# Fitting a helical minibinder to a RinA-family activator

The target is a RinA-family phage transcriptional activator from Eubacteriaceae, or possibly one domain of it. Its largely helical surface mixes charged side chains with oily and aromatic ones. A binder must somehow cover the nonpolar groups without stranding charges away from water, all while keeping its own fold. The structures and binding outcomes described here come from computer prediction, not measurement.

Target sequence: MTLQELEQLPKRRERIENLKDQLEEIRARTLISSRPRLDNVQGGFRSDKTGDTATKCADISKMLNDEINEYAKAYKEILTYLDKCRDKGLIDYDFYLLAFGRFIRCNTWNDIGQWLGKNRSSCHKRFKRDLHNIITD

Starting binder: AASPTREIARRLERVESERWDELRRSSRRSRPPREAGRPRVRFFRELLRLLEQVERELDRFRR

The binder has 63 residues, with two helices joined by a loop. Every change is made to the binder, and each variant is compared with the reference, the best design so far. The starting design is the first reference. The model cannot place it reliably on the target, so its residues have no assignable partners.

## Helix 2 and the connecting loop

What would you expect from R40->Y + E57->R, which replaces two charged residues in helix 2? Expect weaker binding, probably. The variant also lacks a reliable placement, so contacts offer no explanation. It trades a positive charge for a ring and reverses a negative charge, and either could be responsible.

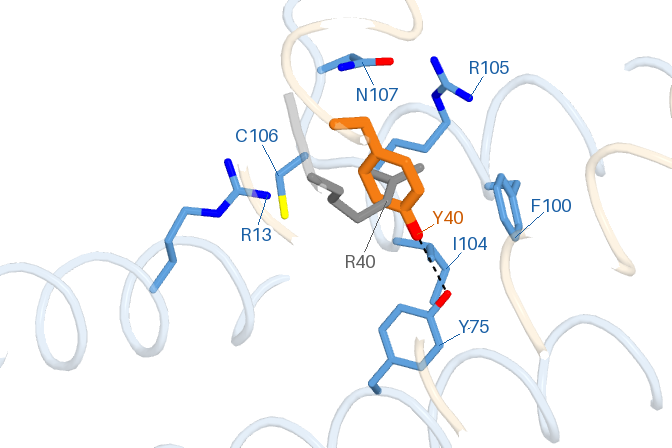
R40->Y near target R13, Y75, F100 and R105, with the old side chain gray, the new one orange and target residues blue. Throughout, dashed lines are the polar contacts of just the one model drawn; the text follows the consensus of the predictions, so the two can differ.

In the model, does E22->D + L58->V, one change in each helix, tighten or loosen the complex? Neither; predicted binding is about the same, and the placement stays uncertain. Both side chains shorten but keep their character, which may be why they are tolerated.

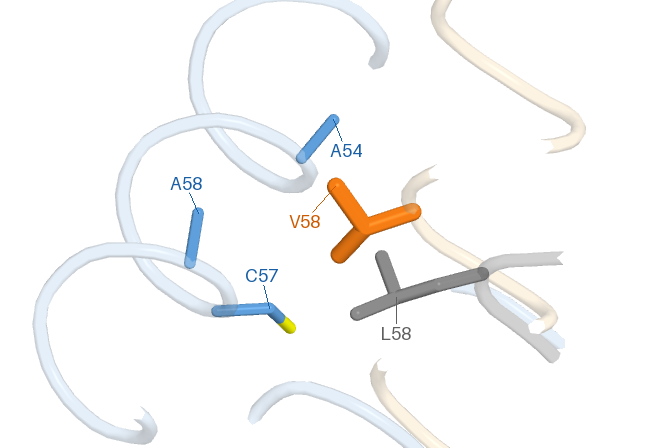
L58->V beside target A54, C57 and A58.

What follows for target engagement from E16->A in helix 1 + L58->R in helix 2? Probably weaker engagement, with no trustworthy contacts. Position 58 accepted valine and may dislike a charge, but losing the acid at 16 could equally be the cause.

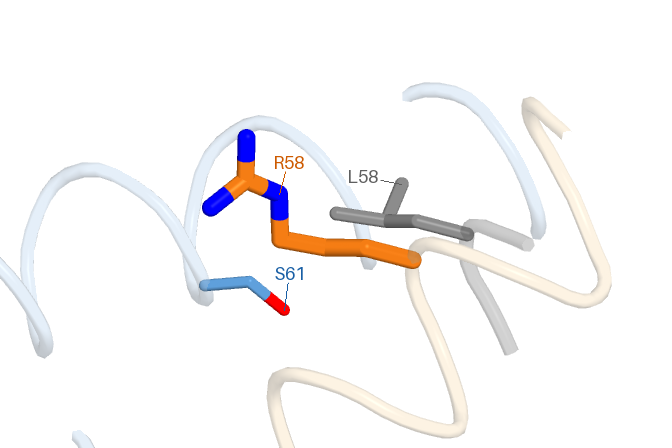
L58->R near target S61, with the old binder laid onto the new pose.

What should happen with S27->I in the loop + F61->L near the end of helix 2? Expect weaker binding. A hydroxyl and an aromatic ring both give way to aliphatic groups, but with no settled complex, the cost cannot be traced to either.

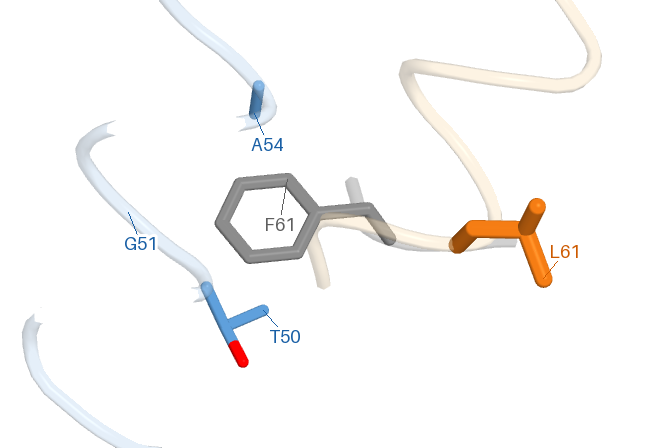
F61->L beside target T50, G51 and A54.

Does F44->A, alone in helix 2, tighten or loosen the modelled complex? It loosens it. The binder's position remains uncertain, but this single change suggests that the ring provides useful packing, within the binder or against the target.

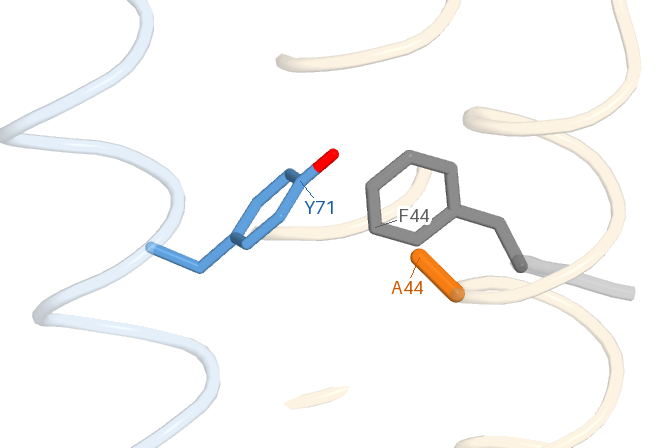
F44->A near target Y71.

## Helix 1 and the middle of helix 2

How does engagement respond to W20->S + F43->W, which removes a large ring from helix 1 and enlarges one in helix 2? Probably no real change, and still no dependable placement. Both changes may be neutral, or their effects may cancel.

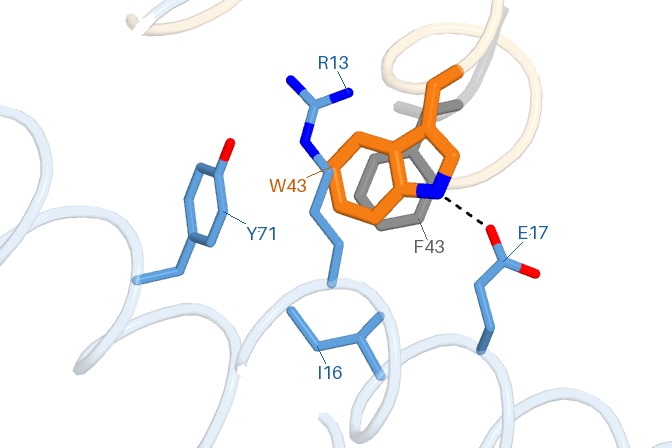
F43->W among target R13, I16, E17 and Y71.

What would you expect from L23->A in helix 1 + F43->V in helix 2? Binding is predicted to weaken. No contacts can be trusted, though both changes remove nonpolar surface that might otherwise be buried.

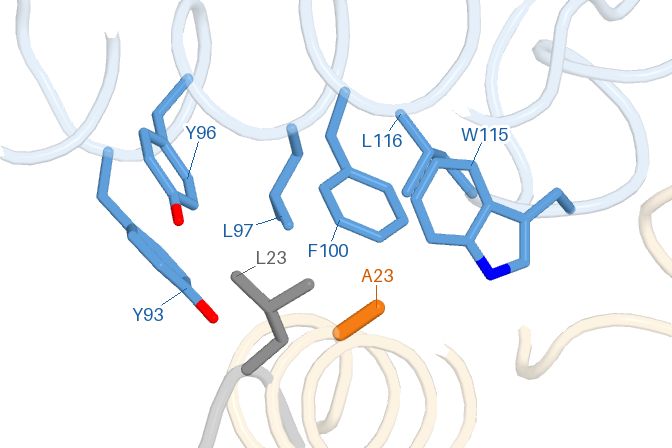
Binder L23->A near target Y93, Y96, L97 and F100.

In the model, does R19->H in helix 1 tighten or loosen the complex? Neither, to any clear degree. The shorter, mostly uncharged histidine leaves the placement unresolved, so this says little about what the position needs in a well-defined interface.

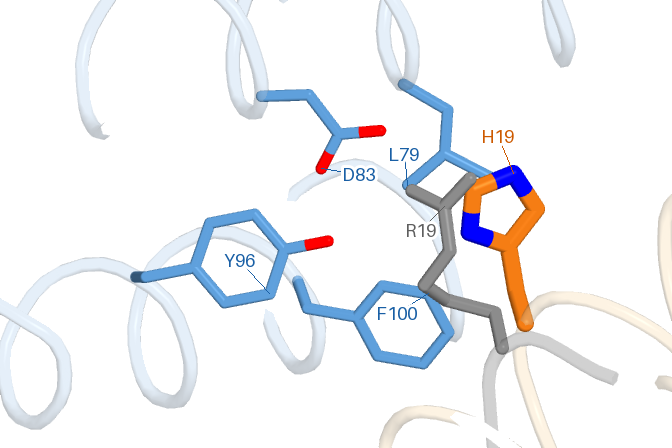
R19->H near target L79, D83, Y96 and F100.

What is the consequence of I8->F in helix 1 + V54->L in helix 2? Probably weaker engagement. Both nonpolar side chains grow, so crowding is conceivable, but there is no firm complex in which to check.

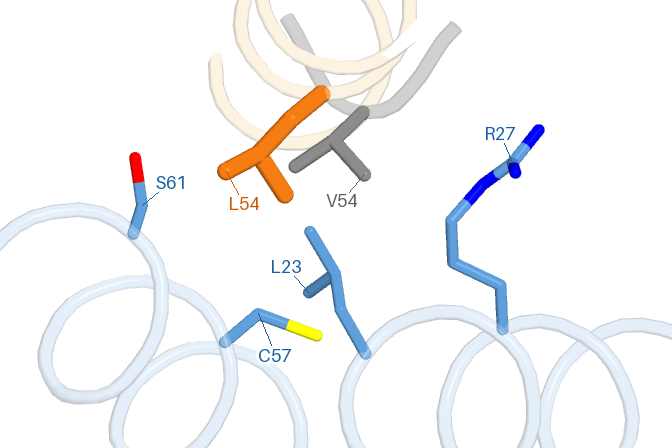
V54->L near target L23, R27, C57 and S61.

What should V15->I + L23->Y, both in helix 1, do to binding? Expect it to stay roughly unchanged. The extra bulk and the new hydroxyl appear tolerated, though the binder's position is still unclear.

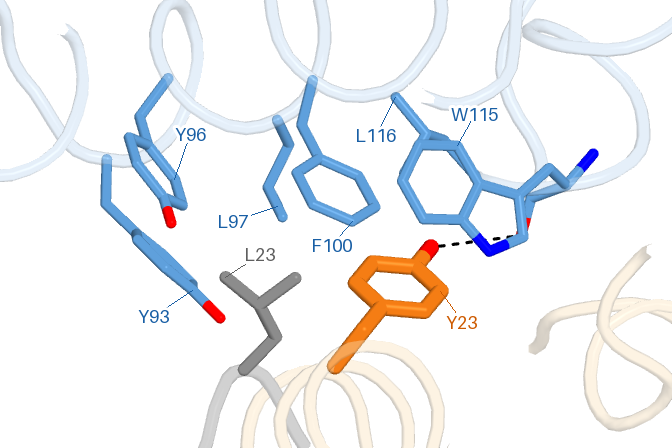
Binder L23->Y near target Y93, Y96, L97 and F100.

## The N-terminal end and the start of helix 2

Does T5->Q + E16->V in helix 1 tighten or loosen the modelled complex? It loosens it, with no reliable contacts to show why. Both variants that remove the acid at 16 have fared worse, although each carries a second change.

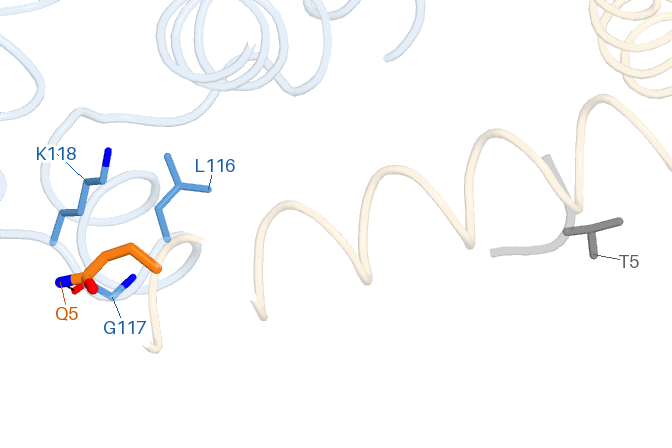
T5->Q near target L116, G117 and K118, with the old binder laid onto the new pose.

What follows from A2->L + P33->F, at the start of each helix, where neither old residue has a known partner? Probably stronger engagement, and the model now places the binder with confidence. F33 rests against target W115 and forms a backbone-to-backbone hydrogen bond with it, while L2 only grazes target N65. Replacing proline supplies both an aromatic ring and a backbone NH, making F33 the likelier contributor, though it is not tested alone. This variant becomes the reference.

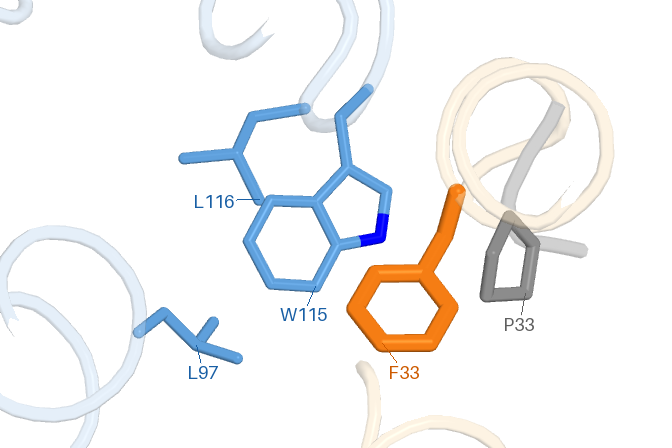
P33->F beside target L97, W115 and L116.

At the binder's tip, A1 brushes target N65, and in helix 2, A36 lies against target W115. What would you expect from A1->V + A36->L? Expect roughly unchanged binding. V1 still only brushes N65, L36 meets target D111 and Q114 instead of W115, and binder L23 loses its packing on target Y93. The larger side chain seems to exchange contacts for no net gain, and the reference stays.

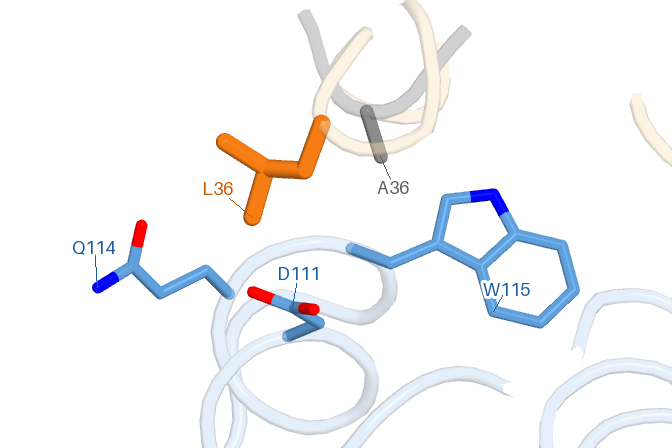
A36->L near target D111, Q114 and W115, with the old binder laid onto the new pose.

## The central stretch of the helices

Binder E16 hydrogen-bonds to target Y75 and forms a salt bridge with target R105, while binder L51 sits against target S61 and L64. In the model, does E16->F + L51->I tighten or loosen the complex? It loosens it greatly, and the defined placement is lost. Phenylalanine can make neither polar interaction, which fits the earlier results with alanine and valine at 16. Isoleucine, branched next to the backbone, may also fit poorly at 51.

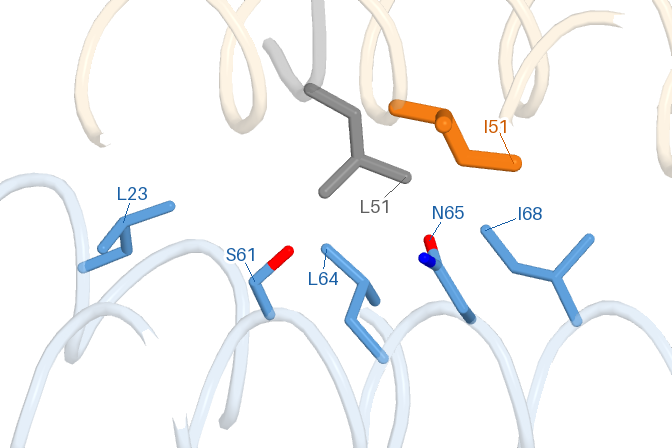
L51->I among target L23, S61, L64, N65 and I68.

Binder F43 lies against target R13, I16 and E17. What does F43->W alone do to engagement? It probably strengthens it, and the variant becomes the reference. W43 packs against target R13, I16 and Y71 and hydrogen-bonds to E17, although binder L47 loses contact with target L64, and binder Q53 with target R27. Tryptophan plausibly suits this mixed patch by combining a broad ring with an NH donor. The earlier neutral result may reflect the accompanying loss of W20, or a binder that had not yet settled.

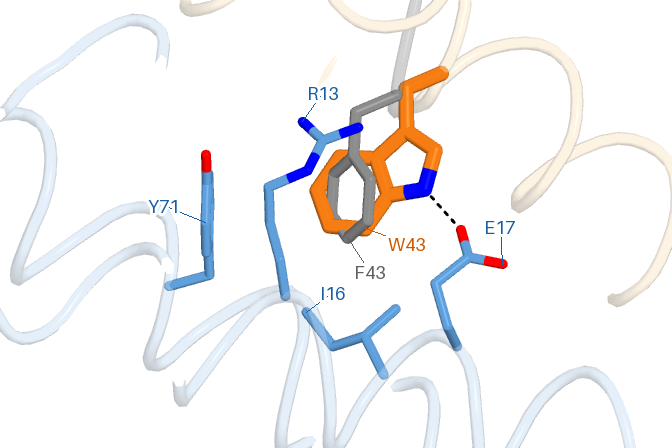
F43->W among target R13, I16, E17 and Y71.

In helix 2, L47 touches target I16, K20 and I68, and L50 touches target K20, L23 and E24. What would you expect from L47->W + L50->Q? Expect much weaker binding, with no dependable placement left. Tryptophan may be too large for its space, and glutamine too polar for a patch formed partly by the carbon stems of charged residues. Their effects cannot be separated.

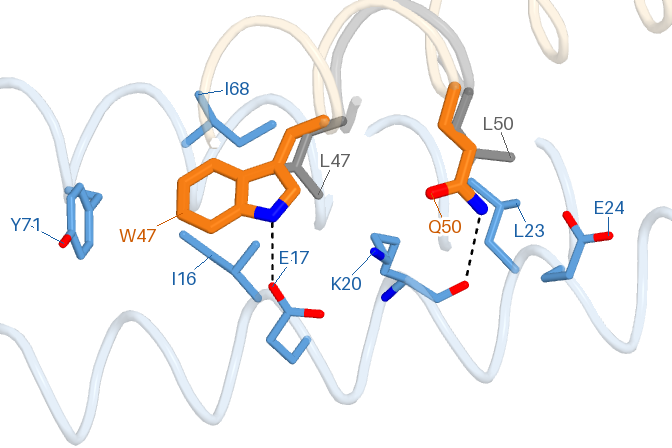
L47->W + L50->Q near target I16, K20, L23, E24 and I68.

## The ends of the helices

Neither A1 at the tip nor P39 in helix 2 keeps steady contact with the target in the reference. Does A1->D + P39->R tighten or loosen the modelled complex? It tightens it greatly, making this the new reference.

Neither new residue holds a steady contact either. Elsewhere, binder W20 gains packing on target F100, and binder A36 gains packing on target W115 and a backbone hydrogen bond to target R105, a bond that binder G37 gives up. Binder W43 and F44 lose contact with target I16 and Y71, respectively. The benefit looks indirect: removing proline may steady helix 2, and aspartate may stabilize the start of helix 1.

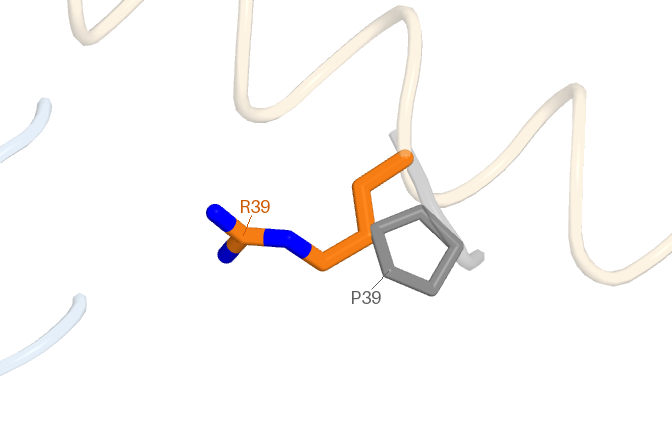
P39->R, with no target residue close enough to be drawn.

In helix 1, I8 lightly touches target N69 and A72, and S26 lies against target Y93. What follows from I8->V + S26->Y? Probably stronger engagement, and both changes enter the reference. V8 keeps the same faint contacts, while Y26 covers target Y93 and L97, a plausible home for a ring.

Binder T5 gains a hydrogen bond to target N69, and loop residues S27 and R28 bond to the backbone of target W115 and L116. Binder R11 no longer sits near the like charge of target K76. In exchange, binder L23 loses a backbone hydrogen bond to target Y93, and binder E46 loses a salt bridge with target K20. With so much shifting, Y26 cannot take sole credit.

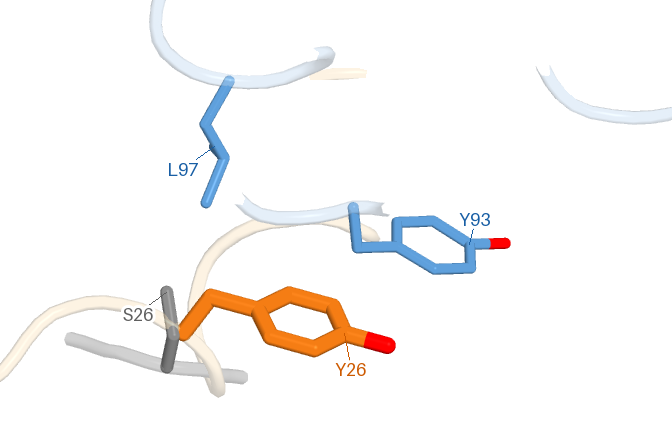
S26->Y beside target Y93 and L97.

Binder A36 packs on target W115 and bonds through its backbone to target R105, while binder E57 forms a salt bridge with target R27. What would you expect from A36->V + E57->H? Expect far weaker binding, with the placement uncertain again. Histidine removes the negative charge that pairs with R27, and valine's branching may disturb the backbone at 36. Size alone is a doubtful explanation, since leucine was tolerated there in an earlier reference.

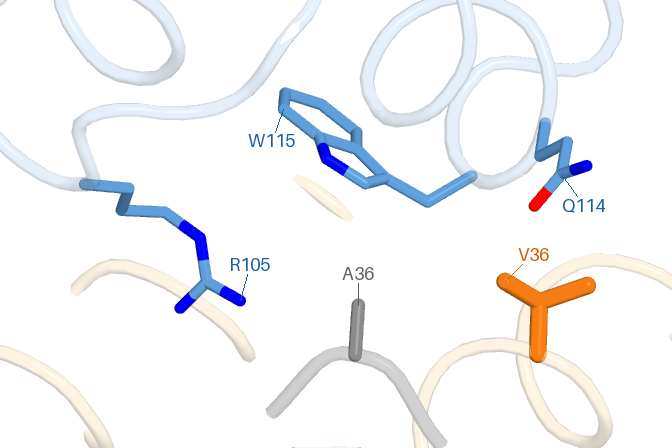
A36->V near target R105, Q114 and W115, with the variant laid onto the earlier design's pose.

## What this target wants from a binder

The best design carries A1->D + A2->L + I8->V + S26->Y + P33->F + P39->R + F43->W. It is predicted to bind far better than the starting design, through a confidently modelled interface.

Final binder: DLSPTREVARRLERVESERWDELRRYSRRSRPFREAGRRRVRWFRELLRLLEQVERELDRFRR

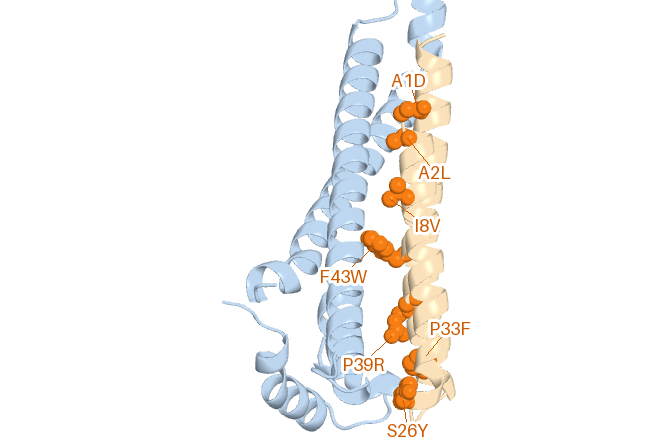
The final complex, with the target pale blue, the binder pale orange and the side chains that differ from the start as orange spheres.

The predictions favor large nonpolar side chains over the target's aromatic patch. Binder W20, L23, Y26 and F33 together cover target Y93, Y96, L97, F100 and W115, with a small A36 alongside and the loop bonding to the target's backbone. On helix 1, binder L12 adds packing around target Y71 and Y75.

Along helix 2, they favor tryptophan at 43, the only gain traced to a single change, where it offers both a ring and a hydrogen bond to target E17. Binder L47, L50, L51, V54, L58 and F61 continue a nonpolar stripe along the target's helices, and F44 appears worth keeping.

The modelled interface also pairs opposite charges: binder E16 with target R105, binder E57 with target R27, and binder R19 with target D83. Every variant lacking E16 or E57 fares worse, though always with a second change.

The predictions caution against losing those acids, putting bulk at 47 together with polarity at 50, and placing valine at 36, with the caveat that all of this evidence comes from paired changes. They also favor the designs without proline at 33 and 39, suggesting that the binder's backbone matters even where a side chain has no steady contact with the target.